# Mutating a minibinder against a bacterial ADP-ribosylglycohydrolase

The starting design was a helical, 92-residue minibinder that sat mostly against loops of a bacterial ADP-ribosylglycohydrolase.

Target sequence: MPDHHILQNSQFCPVCSEEIAFQARYPRYVCMDCASIATDINGRKLLFYNVDASGGFLAFYADTNEIYDSHQCFINGLECRADEAKFGGIVIQVN

Starting design: NEKKILKKVFKLLDKIVELLGLKKEYEKFKKKNEKYKDDPFTLAGRFHFFLKDFSRNNKKAKKIFEKAKSLFIEVAKKNPDDLSDFLMAMAQ

Computed backbone of the complex, before any changes:
Amino acid sequence: MPDHHILQNSQFCPVCSEEIAFQARYPRYVCMDCASIATDINGRKLLFYNVDASGGFLAFYADTNEIYDSHQCFINGLECRADEAKFGGIVIQVN
Amino acid sequence: NEKKILKKVFKLLDKIVELLGLKKEYEKFKKKNEKYKDDPFTLAGRFHFFLKDFSRNNKKAKKIFEKAKSLFIEVAKKNPDDLSDFLMAMAQ
Repeated sequence: MPDHHILQNSQFCPVCSEEIAFQARYPRYVCMDCASIATDINGRKLLFYNVDASGGFLAFYADTNEIYDSHQCFINGLECRADEAKFGGIVIQVN
Repeated sequence: NEKKILKKVFKLLDKIVELLGLKKEYEKFKKKNEKYKDDPFTLAGRFHFFLKDFSRNNKKAKKIFEKAKSLFIEVAKKNPDDLSDFLMAMAQ
């Protein structure tokens, strides 16, 4: 197997094809712009945060601030999952 | 050598907790991250995330934070996935 796969320094957002930093742990992660438009299955905008500086995962509806008790979201019709990243922060990946 | 470097990282980050008076927040951090108690590398990375915003606007805390970050990066860079993930967390 050629070594060229090991030398990859970037990847592409699976939604918009924007060039983004290489993340072997998150091979399908979406860029920040695509993350910002994530919705539930009905098209309602979602926001994702760490619960606080100690970590954790929290999602809520942007318009009502109701808790969204799921990791599932959608970006341009693609099903995605939002999670807390290994060292903190939020990562969204296409399924 | 990694263990020694990580002990220095924890000592530096503990100084920030003391300097900024974050003992209550730190106890919450330890409780929520108890599953990493036997993984000091992951815990040190998450400790940086915990402190990054608290340290940003205090010159002394920021200086200590950057020193701890540089030492942690020396450990993290041995696995490019870990370095990459950590830098993404710091850029939040």

The binder's helix 2 lay along the target loop from Asp52 to Gly55. Helices 3 and 5 flanked target Phe87, and helix 5 also followed the target loop from Phe22 to Tyr26. All structures and outcomes here are a model's predictions, not measurements.

## D85T

D85T scored far below the starting design. In helix 5, Asp85 had formed a salt bridge with target Arg25, hydrogen-bonded to target Gln23 and Tyr26, and touched target Phe87. Neutral threonine only rested against Tyr26, and the binder shifted, suggesting that the carboxylate helped position the helix.

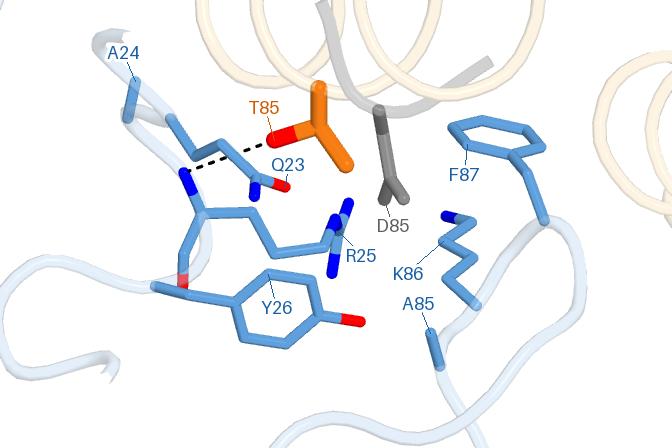
D85T near target Arg25, Tyr26 and Phe87, with the old side chain gray, the new one orange and target residues blue. Each close-up shows one of several predicted models, with close polar atoms joined by dashes; the description keeps to bonds found in a majority of the models.

## F41I and S84P

Together, F41I and S84P improved the modelled interface, and this variant became the running best. In helix 3, Ile41 only grazed target Phe87, where phenylalanine had packed. In helix 5, Pro84 gave up serine's hydrogen bond to target Phe22 but nestled against target Gln23, keeping the backbone bond there. Proline may steady the start of the helix, though neither mutation was tested alone.

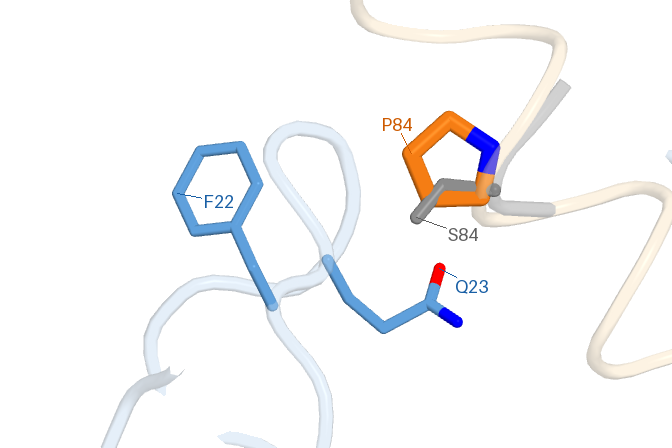
S84P beside target Phe22 and Gln23.

## R46M

R46M ranked far lower than the new running best. From helix 3, Arg46 had made a salt bridge with target Glu84 and a hydrogen bond to the backbone of target Lys86. Methionine preserved only the packing against target Phe87, so arginine's charged tip probably mattered.

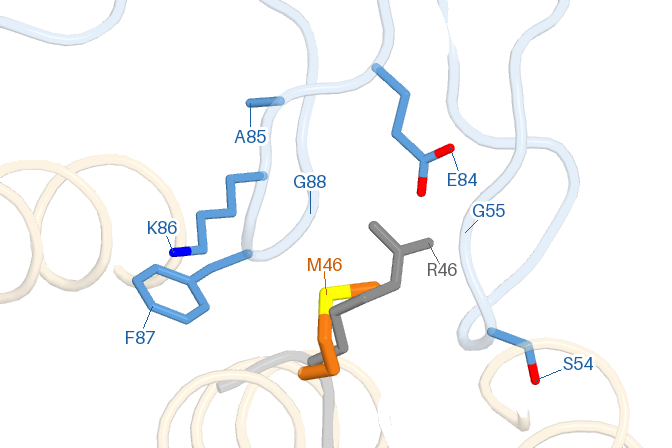
R46M with target Glu84, Lys86 and Phe87.

## P84F

P84F came out behind in the prediction. The ring reached target Ala21, Gln23 and Tyr29, but binder positions 84 and 85 lost their backbone hydrogen bonds to Gln23. Broader packing apparently could not replace a close backbone fit.

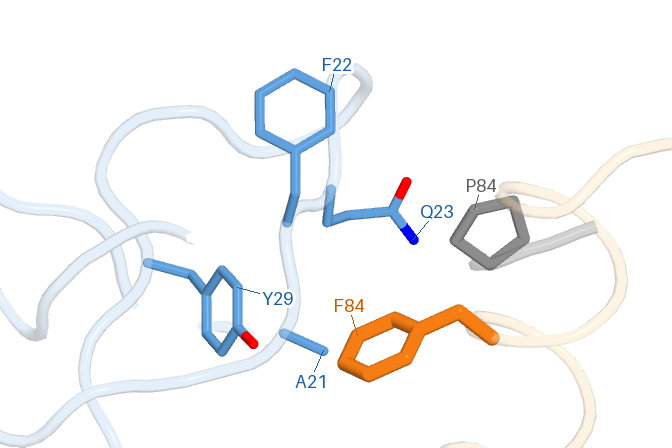
P84F among target Ala21, Gln23 and Tyr29.

## R46T and D82P

The variant combining R46T and D82P scored far below the running best. Binder Arg46 and Asp82 had paired with target Glu84 and Arg25, respectively, and both charges were now gone. The model could not place this binder reliably, leaving its contacts unknown.

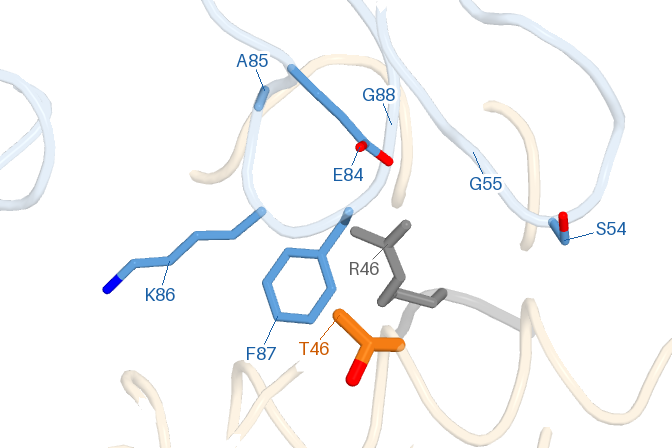
R46T near target Glu84, Lys86 and Phe87.

## K32N and T42M

With K32N and T42M, the modelled interface deteriorated. In helix 2, Asn32 hydrogen-bonded to target Ser54 but lacked lysine's salt bridge to target Asp52 and its bond to target Gly55. In helix 3, Met42 touched target Lys86 and Phe87, as threonine had. The lost charge is a plausible cause, but it was not isolated.

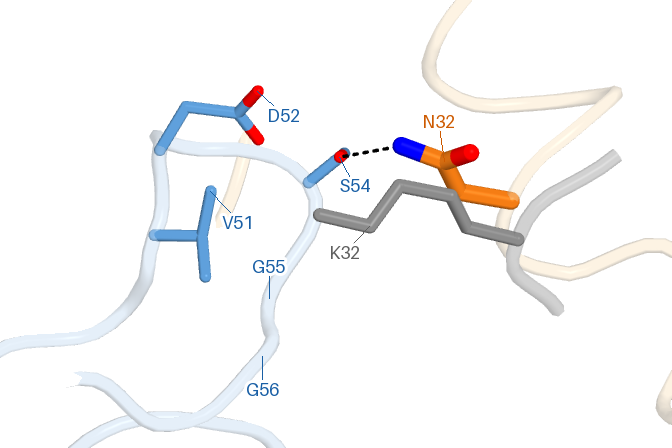
K32N beside target Asp52, Ser54 and Gly55.

## R46Y

R46Y was expected to reduce affinity sharply. Like methionine, tyrosine stayed against target Phe87 without replacing arginine's polar links to target Glu84 and Lys86. Bulk seemed insufficient here, even with a hydroxyl attached.

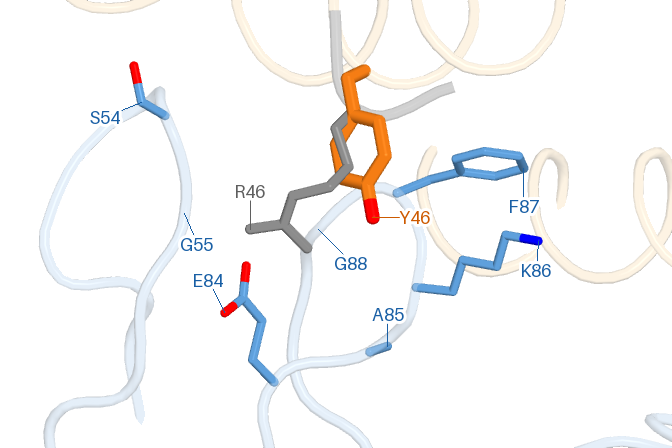
R46Y alongside target Glu84, Lys86 and Phe87.

## D81P

D81P ranked about level with the running best and was not kept. Early in helix 5, both aspartate and proline made a backbone hydrogen bond to target Arg25, suggesting that this position did not need an acid.

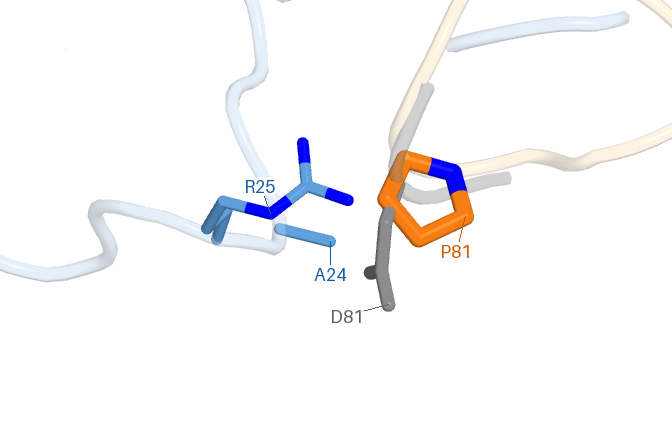
D81P next to target Ala24 and Arg25.

## F29S

F29S scored below the running best. In helix 2, Phe29 had covered target Ser54 and bonded to it through the backbone. Serine still offered a hydrogen bond, but the packing vanished, as did binder Lys32's bond to target Gly55. The ring may help seat this loop.

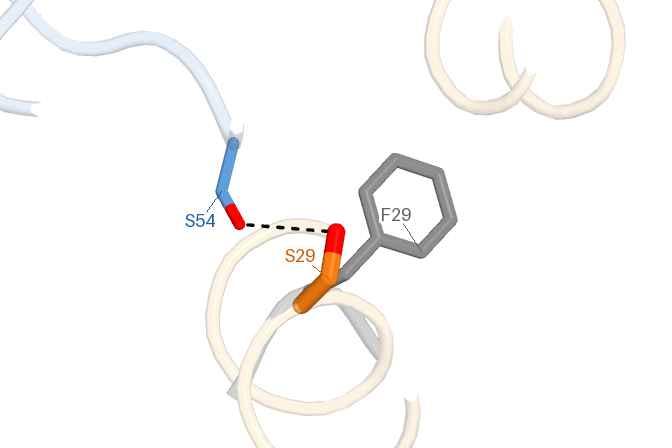
F29S beside target Ser54.

## P84A and M88N

Pairing P84A with M88N gave a variant that ranked lower. Ala84 merely brushed target Phe22, losing proline's hold on target Gln23. A turn along helix 5, Asn88 still met Gln23 but lacked methionine's contact with target Tyr29. Either loss of nonpolar surface could have contributed.

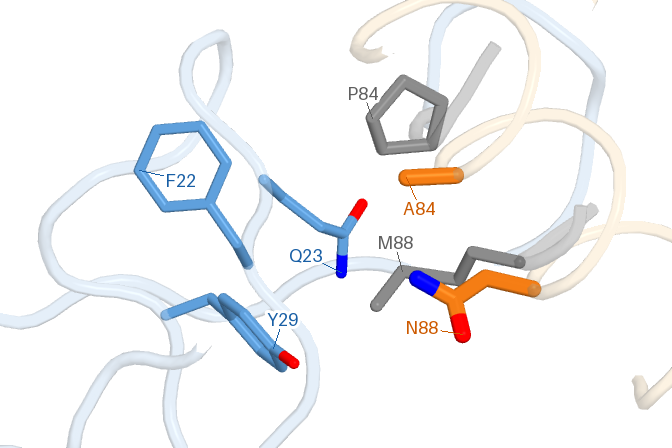
P84A and M88N with target Phe22, Gln23 and Tyr29.

## D39E and F86N

D39E with F86N came out far behind in the prediction. In a binder loop, Glu39 gained a salt bridge to target Lys86, where aspartate had no lasting partner. In helix 5, Asn86 still touched target Phe87 and added a hydrogen bond to its backbone. However, binder Pro84 and Asp85 lost their backbone bonds to target Gln23, and Asp85 left Phe87. The new polar contacts apparently did not make up for the disturbance.

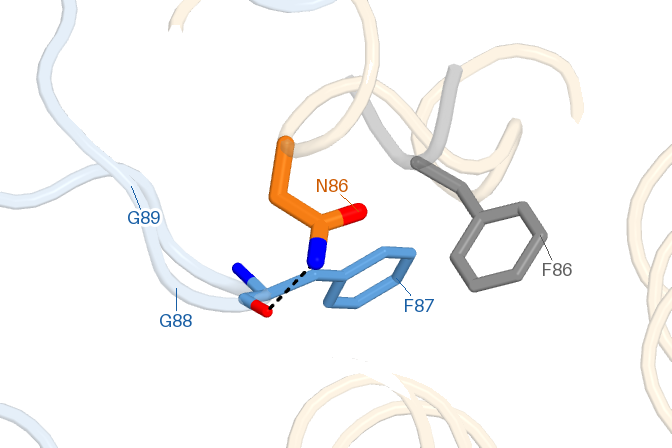
F86N near target Phe87, Gly88 and Gly89, with the old binder laid onto the new pose.

## F49Y and D82E

The modelled interface deteriorated greatly with F49Y and D82E. In helix 3, Tyr49 kept phenylalanine's packing and added hydrogen bonds to target Asn50 and Gly89. In helix 5, Glu82 bridged to target Lys86 as well as Arg25, but no longer touched target Phe87. Binder Asp85 also lost its backbone bond to target Gln23. These mixed changes do not readily explain so large a drop.

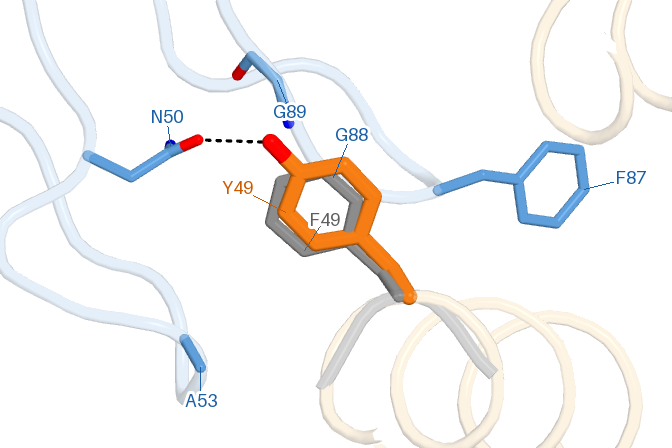
F49Y among target Asn50, Phe87, Gly88 and Gly89.

## F50W

F50W ranked far lower than the running best. In helix 3, Phe50 had rested on target Ala53, and tryptophan reached target Ser54 too. The larger ring might crowd the loop, but the contacts reveal no clear cause.

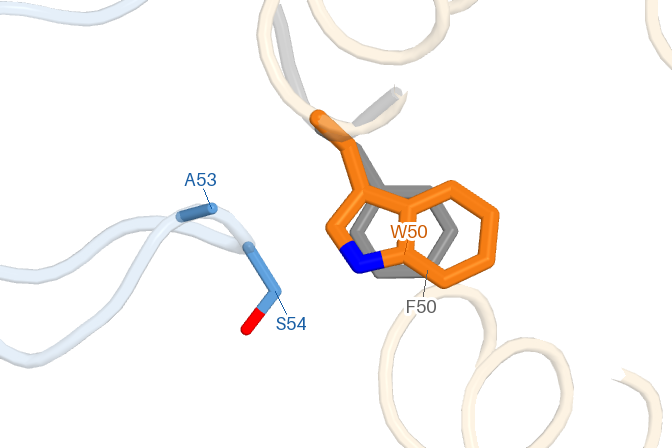
F50W against target Ala53 and Ser54.

## F29Y and F86M

F29Y and F86M together were expected to reduce affinity substantially. Tyr29 retained the contacts with target Ser54, and Met86 still lay against target Phe87, while binder Asp85 lost its backbone bond to target Gln23. Flexible methionine may fit Phe87 less well than a ring does, but the mutations' effects cannot be separated.

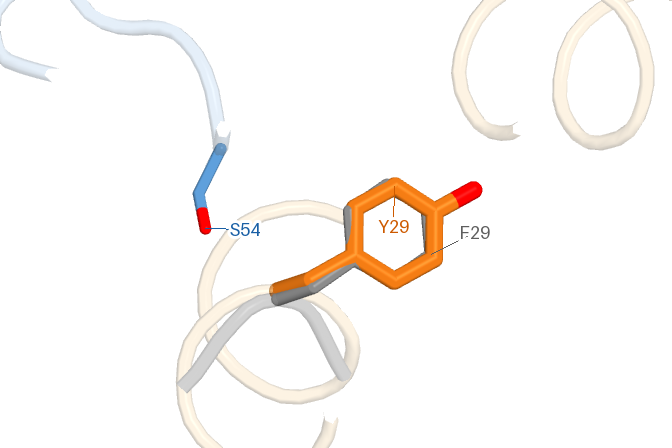
F29Y next to target Ser54.

## F86D

F86D scored far below the running best. Unlike phenylalanine, aspartate made no stable contact with target Phe87. The binder moved, losing its backbone bonds to target Gln23 and Asp85's salt bridge to target Arg25. A short, charged side chain probably suits this aromatic patch poorly.

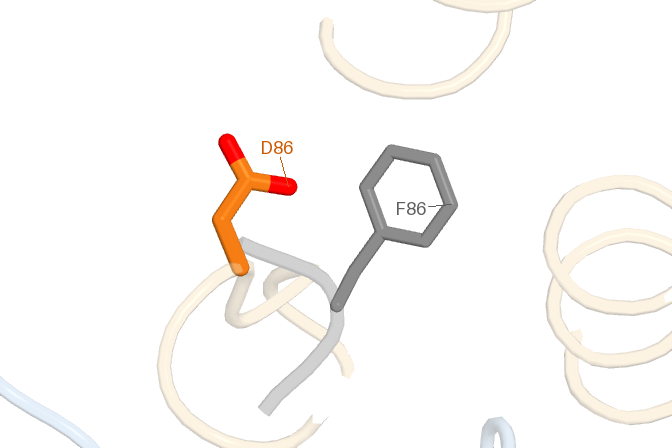
F86D, with the old binder laid onto the new pose and no target residue close enough to draw.

## D81A

D81A came out ahead in the prediction and was kept. Alanine preserved the backbone hydrogen bond to target Arg25 and added packing against that residue, which neither aspartate nor proline had provided. That small nonpolar contact may explain the gain.

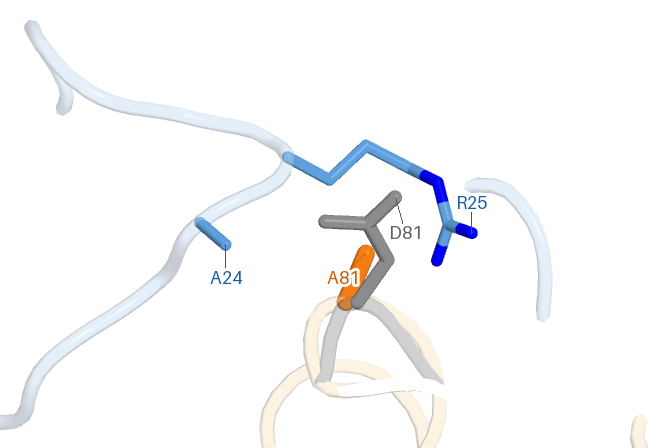
D81A beside target Ala24 and Arg25.

## The final design

The best design overall carried F41I, S84P and D81A. It ranked far higher than the start, and its interface was predicted with confidence.

Final sequence: NEKKILKKVFKLLDKIVELLGLKKEYEKFKKKNEKYKDDPITLAGRFHFFLKDFSRNNKKAKKIFEKAKSLFIEVAKKNPADLPDFLMAMAQ

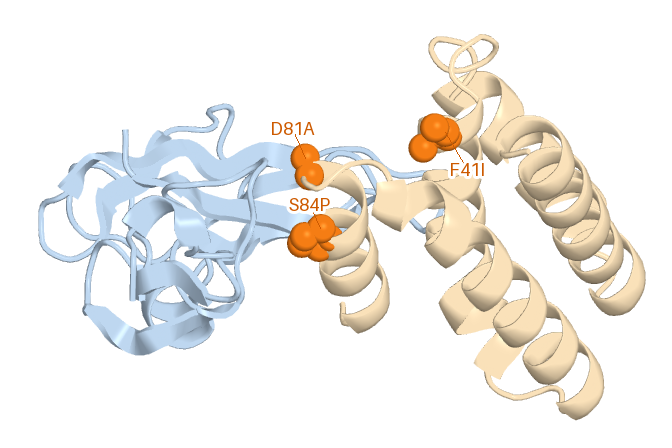
The final complex, with the target pale blue, the binder pale orange and side chains that differ from the start as orange spheres.

## What this target wants

The predictions favor a binder that surrounds target Phe87 with packing and matches the nearby charges. The clearest preferences are arginine at binder position 46, reaching target Glu84; aspartate at 85, engaging target Arg25 and Tyr26; and phenylalanine at 86, against Phe87 itself.

Early in helix 5, they favor compact side chains, alanine at 81 and proline at 84, with the backbone bonded to target Arg25 and Gln23. Along the target's Asp52 to Gly55 loop, they favor binder Phe29 and Phe50. Binder Lys32, Phe49, Asp82 and Met88 also look worth keeping, although their evidence, like that for Ile41, comes only from paired mutations.

The predictions argue against neutralizing binder positions 46 or 85, putting an acid at 86, or enlarging the side chains at 50 or 84. They also discourage adding contacts at the expense of the backbone bonds to target Gln23, since variants that made that trade ranked lower.